Mutating a minibinder against a HIT domain-containing protein

The target is a HIT domain-containing protein from Candidatus Saccharibacteria bacterium.

Target sequence: METKNDGQDVVVLETQYWRASLVSDQRSLGRMFVTLLEHKESLSELNEAEFRDLLFVTKSLEGSLRETYQPTHFNWSCLMNNAVRDCQPTHVHWHLHPRYDREVIVNGETFIDGNDDKIPHHASPETLEIIRSDLVNNIPEDI

Starting binder: QSLSERVEKALRKSIAILRDMRENGPEAVHRAEIIAKARYDVLTPEEREEHDRLLAEAEAKAEQQ

Folding the sequences together gives this model.
């Protein structure tokens, strides 16, 4: 997870076990990290409460993204390779990448998900706050 | 979204906590609290003040039943 020294994460949802935060690079609109709050190095270290809570998180985030931006699908990955490359302890976190077959406009910024386009799209702080607000307001009622 | 719509969404989840305490048990209450906090945290100070006023009215009404 890459952060700037502004002292604040853009948190969409935080439970007892997980924190879901918007990534500043929104080349795929709604990209989030879902990070385990307690330090654990691999998925096999999680207990049943943590996995059950993750189910609630995934239903909340995917449901909200479907309602807000209508992605075609979601890619979830649990990748440890950067920590290993940097000789740092691994830590359980999920990358959530909503994917799209159309452009979406948020706060005047146009988000285009392209297969061959790897150019970052760092959304403005104002746009990230709008994305956050829209997502929290669209979390499904019947989770 | 308008000011009233944002407050309404946060308030609806805050009120659902009152129902869940009576009907659905502690796990449902915890989940509702998580969502209510997330919605509250995106409100402006003005919107939070309105939310708190309306919630207090709903709590008082629930206690009389």
């Amino acid at each position: 997870m890459e952060t700037k020294n502004d002292g604040q994460d853009v948190v969409v949802l935080e439970t007892q076990y997980w924190r879901a935060s918007l990534v500043s690079d929104q080349r795929s609109l709604g990209r989030m990290f879902v990070t385990l709050l307690e330090h654990k190095e691999s998925l096999s270290e999680l207990n049943e409460a943590e996995f059950r809570d993750l189910l609630f998180v995934t239903k909340s985030l995917e449901g909200s993204l479907r309602e807000t931006y209508q992605p075609t699908h979601f890619n979830w990955s649990c990748l440890m390779n950067n920590a290993v490359r940097d000789c740092q302890p691994t830590h359980v976190h999920w990358h959530l990448h909503p994917r799209y077959d159309r452009e979406v406009i948020v706060n005047g910024e146009t988000f285009i998900d392209g297969n061959d386009d790897k150019i970052p799209h760092h959304a403005s702080p104002e746009t990230l706050e709008i994305i956050r607000s829209d997502l929290v307001n669209n979390i499904p009622e019947d989770i | 979204q308008s000011l009233s719509e944002r407050v309404e969404k946060a308030l609806r989840k805050s009120i659902a906590i009152l129902r869940d305490m009576r009907e659905n048990g502690p796990e449902a209450v915890h989940r509702a609290e998580i969502i209510a906090k997330a919605r509250y945290d995106v409100l402006t100070p003005e919107e939070r003040e309105e939310h708190d006023r309306l919630l207090a009215e709903a709590e008082a009404k629930a206690e009389q039943q």

All structures and outcomes here are computed predictions, and none has been measured in an experiment.

1. Does Arg6Lys + Ile34Met make a better or a worse binder, given that Arg6 hydrogen-bonds to target Ser133 and Ile34 rests on target Leu13, Thr15 and Phe56? A worse one, by prediction, so the starting design remains the incumbent. The mutant has no reliable bound model, leaving the cause open.

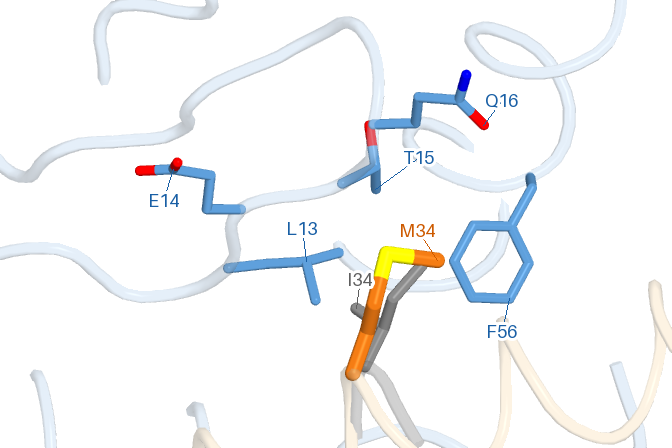
Ile34Met, with the old side chain gray, the new one orange, and target residues including Leu13, Thr15 and Phe56 blue. The close-ups each come from a single predicted structure, whose polar contacts are dashed; some don't hold up in repeat predictions, and the text doesn't count them.

2. Binder Lys13 and Arg39 form salt bridges with target Glu141, Arg39 also bonds to the backbone of target Val136, Asn137 and Ile139, and binder Val42 touches target Arg132, Ser133 and Val136. What happens to affinity with Lys13Gln + Arg39Lys + Val42Ile? Predicted affinity rises, and all three are kept. Gln13 and Lys39 bond to the target backbone at Glu141 and Ile139, respectively, while Ile42 covers target Ser133, Val136 and Asn137. Its larger nonpolar surface may help offset the lost salt bridges.

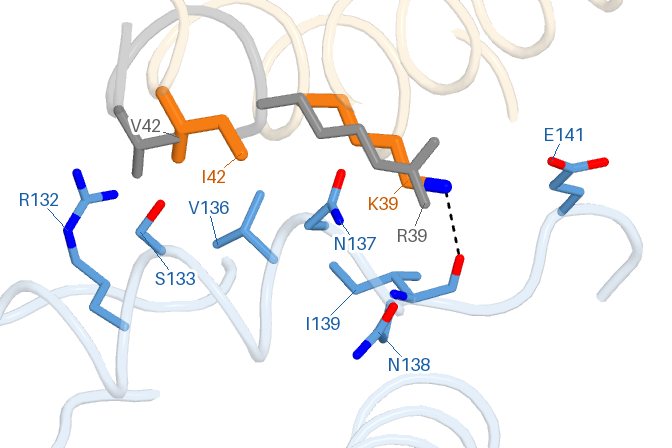
Arg39Lys + Val42Ile beside target Ser133, Val136, Asn137 and Ile139.

3. Does Glu33Arg + Ile34Val make the binder stickier, when Glu33 has no lasting contact and Ile34 now touches target Thr15 and Phe56? Yes, stickier in the model, and both join the incumbent. Val34 also meets target Leu13, suggesting that a smaller branched residue fits this patch well. Arg33 finds no steady partner, though its charge could contribute.

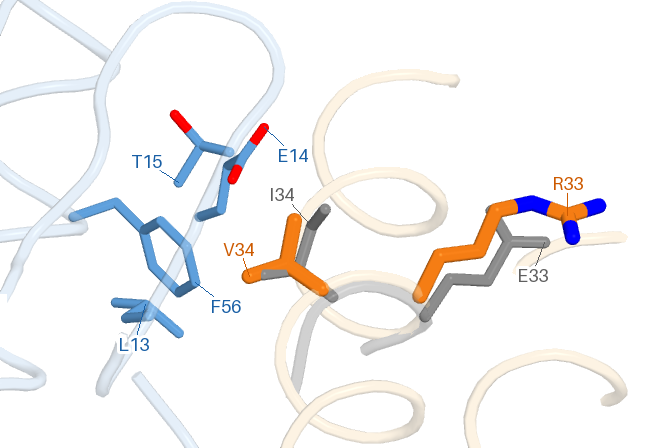
Glu33Arg + Ile34Val with target Leu13, Thr15 and Phe56.

4. Binder Lys9 hydrogen-bonds to target Asn137 and Asn138, and binder Arg31 lies against target Phe56. Is the binder better or worse with Lys9Ile + Arg31Thr? It is predicted to be far worse, and the incumbent stays. No trustworthy complex emerges. Isoleucine's side chain cannot hydrogen-bond and threonine lacks arginine's reach, so either could be responsible.

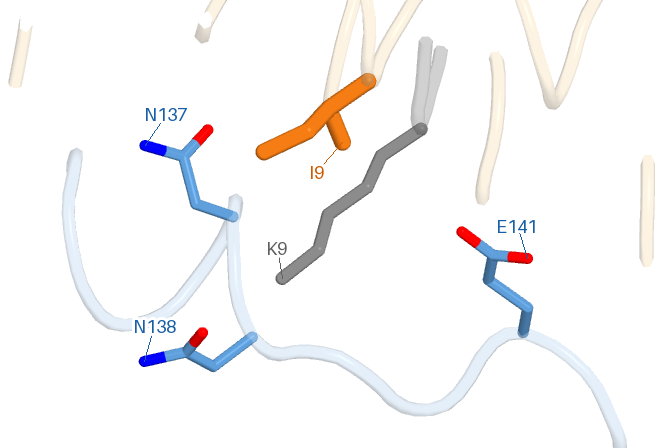
Lys9Ile near target Asn137, Asn138 and Glu141.

5. How does affinity respond to Arg6Lys + Leu11Phe, where Arg6 now only grazes target Ser133 and Asn137 and Leu11 has no stable contact? Computed affinity rises, and both carry forward. Lys6 hydrogen-bonds to target Ser133, and binder Arg31 gains a bond to the backbone of target Ile143. Phe11 stays off the interface. Since Arg6Lys is tolerated here, Ile34Met becomes the likelier culprit in step 1.

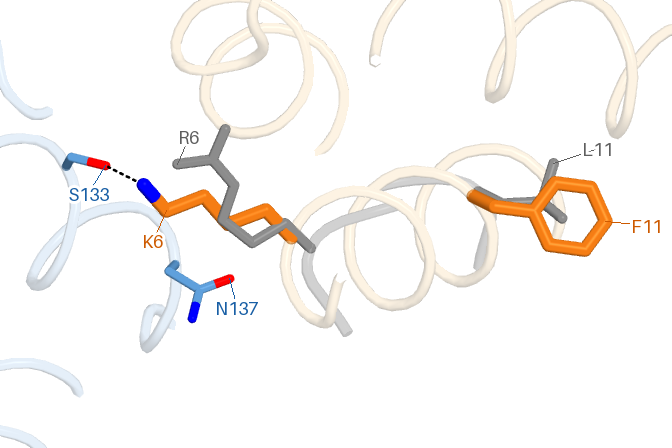
Arg6Lys + Leu11Phe with target Ser133 and Asn137.

6. Is the binder stickier with Asp41Leu + Glu59Leu, given that Asp41 brushes target Arg132 and Glu59 has no steady partner? No, it is predicted to be less sticky, and the pair is dropped. Neither leucine engages the target, and binder Arg31 and Lys39 lose contact with target Ile143 and Val136, respectively. Removing a negative charge near target Arg132 may be the cost.

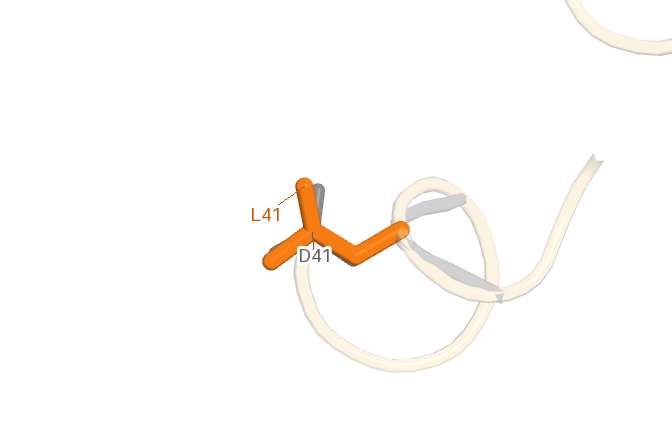
Asp41Leu, with no target residue near enough to draw.

7. Binder Lys6 bonds to target Ser133, while binder Arg31 contacts target Phe56 and Ile143. Does Lys6Asn + Arg31Val improve or worsen the binder? The prediction is much worse, so the incumbent stands. The mutant cannot be placed with confidence, but both shorter side chains may fall short of their former partners.

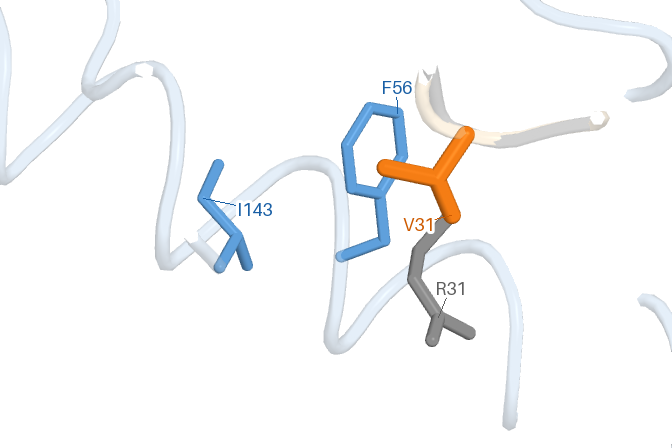
Arg31Val beside target Phe56 and Ile143.

8. What does Gln13Asn + Arg31Leu do to affinity, with Gln13 skimming target Glu141 and Arg31 holding target Phe56 and Ile143? Predicted affinity falls sharply, and neither is kept. Asn13 bonds to the backbone of target Glu141. Leu31 still touches target Phe56 but cannot hydrogen-bond, and binder Glu27 loses its salt bridge to target Arg52. Nonpolar contact alone seems insufficient at position 31.

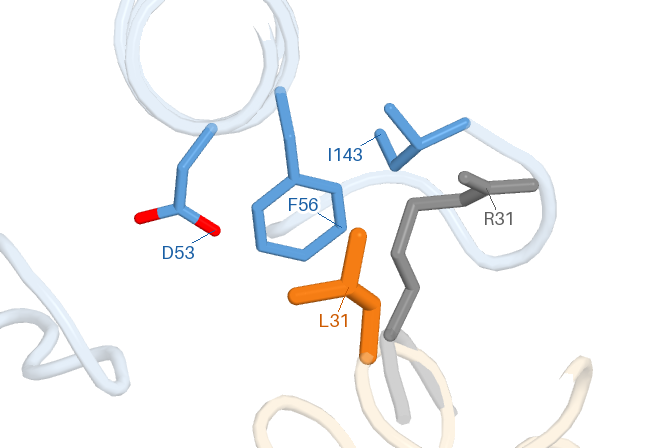
Arg31Leu among target Asp53, Phe56 and Ile143.

9. Does Lys6Met + Ile35Leu give a stickier binder, when Lys6 bonds to target Ser133 and Ile35 nestles against target Phe56 and Ile139? No, far less sticky by prediction, leaving the incumbent in place. There is no dependable structure to inspect. Methionine gives up lysine's hydrogen-bond donor, and leucine's different branching may suit the hydrophobic patch poorly.

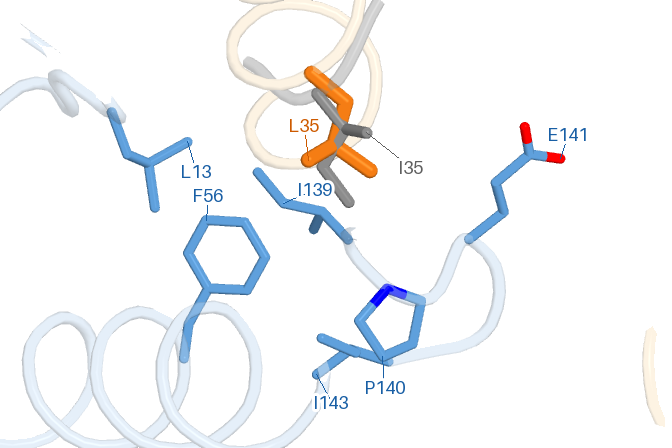
Ile35Leu with target Leu13, Phe56 and Ile139.

10. Binder Lys9 contacts target Asn137 and Asn138, and binder Lys39 bonds to the backbone of target Asn137 and Ile139. Is Lys9Arg + Lys39Phe a better or a worse binder? A far worse one, as computed, and it is discarded. Its placement is uncertain, but phenylalanine cannot donate hydrogen bonds to backbone carbonyls, which offers a plausible reason.

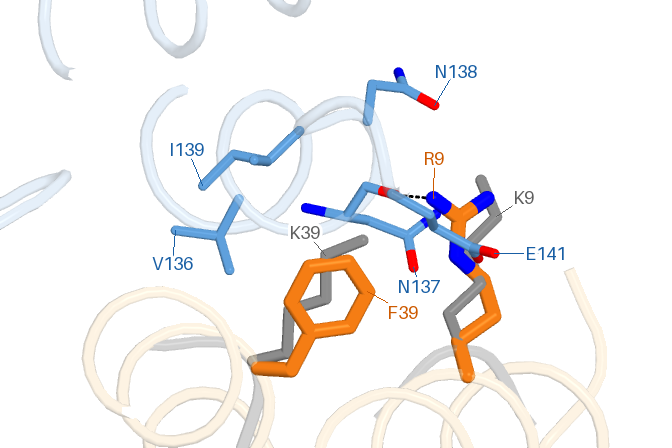
Lys9Arg + Lys39Phe near target Asn137, Asn138 and Ile139.

11. Binder Lys9 holds target Asn137 and Asn138, binder Gln13 grazes target Glu141, and binder Val34 sits on target Leu13, Thr15 and Phe56. Where does affinity go with Lys9Val + Gln13His + Val34Tyr? Modelled affinity drops steeply, and the incumbent remains. His13 leans on target Glu141, but Val9 hardly reaches target Asn137. Tyr34 meets target Thr15 and Gln16, perhaps because it is too bulky for valine's niche.

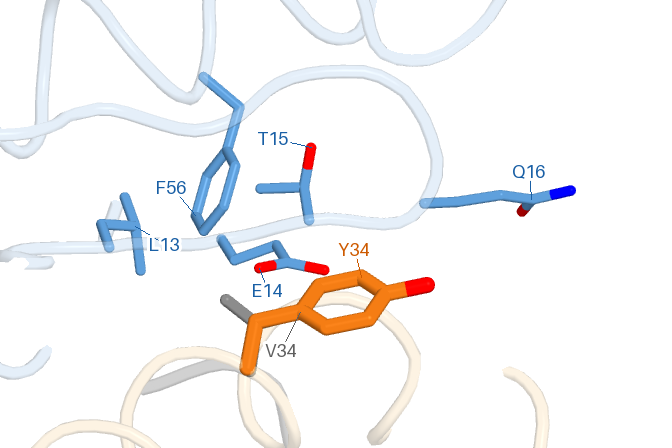
Val34Tyr with target Leu13, Thr15, Gln16 and Phe56.

12. Does Arg12Glu + His30Lys add stickiness, given that Arg12 pairs with target Glu141 and His30 lightly touches target Gln16 and Asp53? No, predicted stickiness is far lower, and both are rejected. Glu12 puts a negative charge beside target Glu141, probably turning attraction into repulsion. Lys30 only brushes target Gln16, and the salt bridge to target Arg52 disappears.

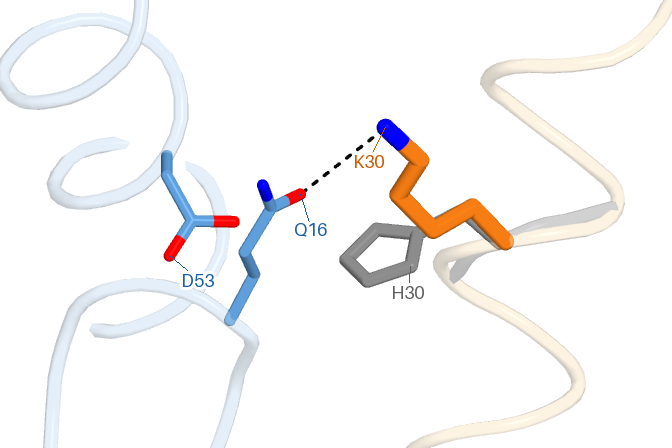
His30Lys near target Gln16 and Asp53.

13. Is the binder better or worse after Asp20Ala + Glu59Leu, at positions without lasting target contacts? Better, by prediction, and this becomes the incumbent. Neither new residue engages the target, so any effect appears indirect. Binder Lys9 regains a backbone bond to target Asn137, and binder Arg31 trades target Ile143 for a salt bridge with target Asp142. Glu59Leu's presence here points to Asp41Leu as the likelier problem in step 6.

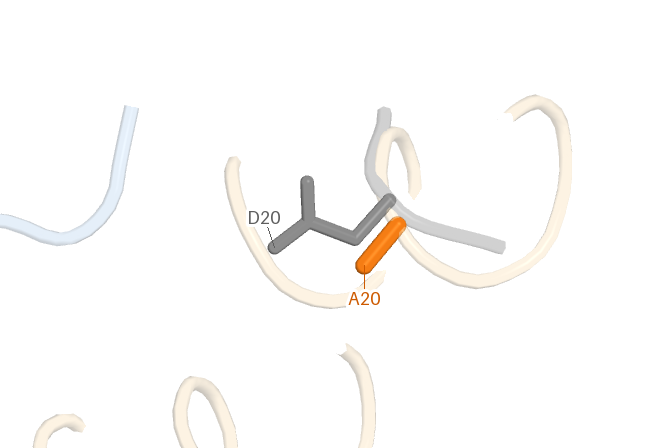
Asp20Ala, with no target residue within drawing range.

14. What happens to affinity with Ala32Leu + Ile35Val, where Ala32 just reaches target Asp142 and Ile35 presses on target Phe56 and Ile139? Computed affinity falls a long way, so neither is adopted. Val35 keeps both partners and Leu32 has none, while binder bonds to target Asp53, Asp142 and the Asn137 backbone vanish. Either size change might shift how the helix sits.

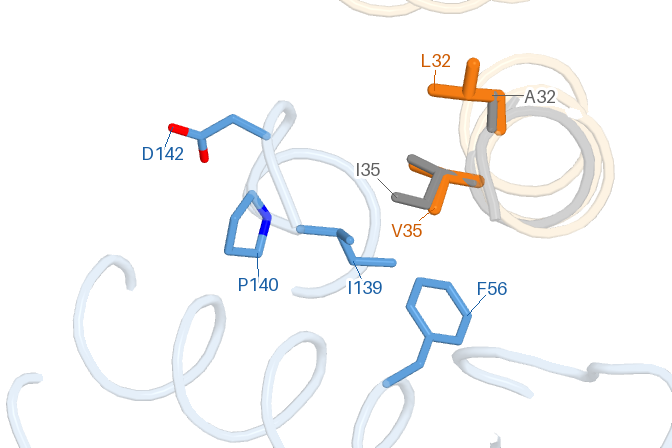
Ala32Leu + Ile35Val beside target Phe56, Ile139 and Asp142.

15. Does Lys9Gln + Ile35Val make the binder stickier, with Lys9 bonded to target Asn137 and Asn138 and Ile35 against target Phe56 and Ile139? No, much less sticky in the model, and the incumbent holds. Gln9 bonds only to target Asn137. Val35 retains its partners, yet the salt bridge to target Asp142 again breaks. This suggests that isoleucine's extra carbon matters, although Ile35Val is not tested alone.

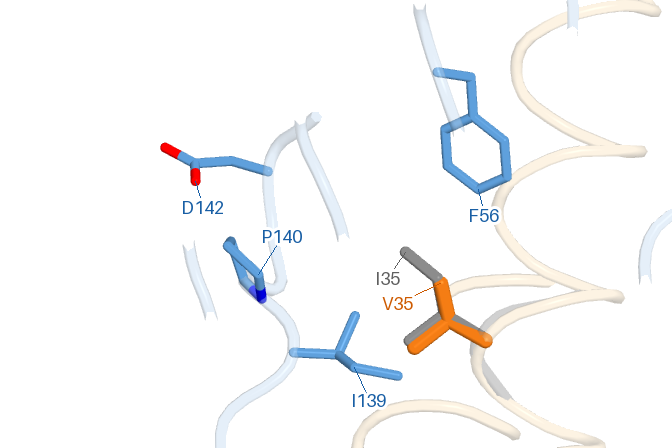
Ile35Val with target Phe56, Ile139, Pro140 and Asp142.

16. Binder Glu5 bonds to target Asn137, binder Arg31 contacts target Phe56 and Asp142, and binder Ile35 touches target Phe56 and Ile139. Does Glu5Ala + Arg31Tyr + Ile35Thr yield a better or a worse binder? A far worse one is predicted, and none is kept. Tyr31 contacts target Asp53 and Phe56 but cannot form a salt bridge, while Ala5 and Thr35 scarcely reach the target. Lost charge pairing and looser packing may both contribute.

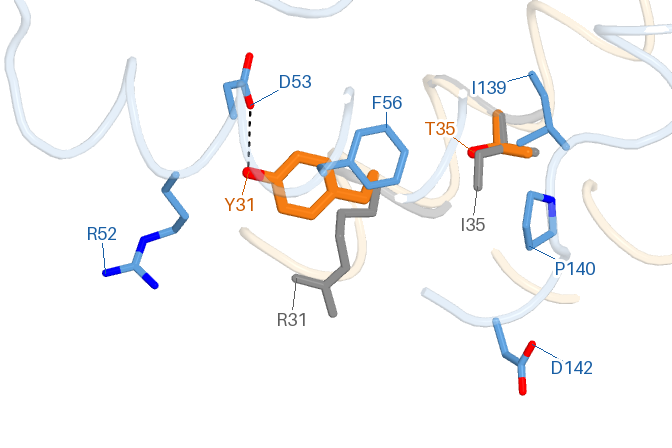
Arg31Tyr + Ile35Thr among target Asp53, Phe56, Ile139 and Asp142.

The best design overall is the incumbent from step 13, predicted to be far better than the start. It carries Arg6Lys + Leu11Phe + Lys13Gln + Asp20Ala + Glu33Arg + Ile34Val + Arg39Lys + Val42Ile + Glu59Leu.

Final binder: QSLSEKVEKAFRQSIAILRAMRENGPEAVHRARVIAKAKYDILTPEEREEHDRLLAEALAKAEQQ

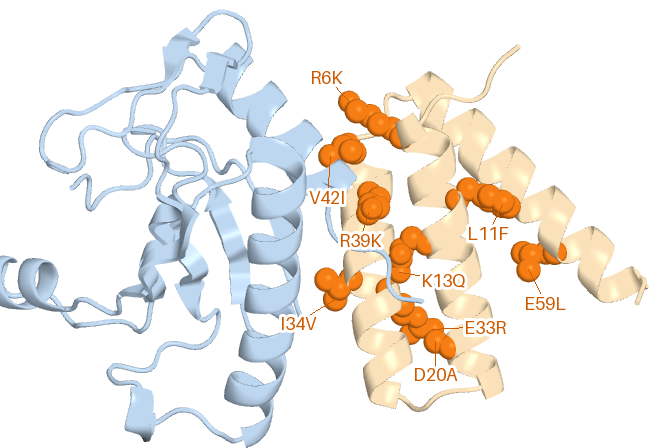
The final complex, with the target pale blue, the binder pale orange and the side chains that differ from the start as orange spheres.

What does this target want from a binder? The predictions favor branched hydrophobic residues on the binder's second helix: Val34 against target Leu13, Thr15 and Phe56, Ile35 against target Phe56 and Ile139, and Ile42 over target Val136. Around these they favor long, positive side chains: Arg31 for target Phe56 and Asp142, Arg12 for target Glu141, Lys6 for target Ser133, and Lys9 and Lys39 for the target backbone around Asn137. Binder Glu5, Glu27 and His30 add polar contacts with target Asn137, Arg52 and Asp53, respectively.

The predictions disfavor bulk at binder position 34, a negative charge at 12, an aromatic ring at 39, leucine at 41, and the replacements tried for Lys9, Arg31 and Ile35. Because every step combines mutations, each of these preferences remains an inference.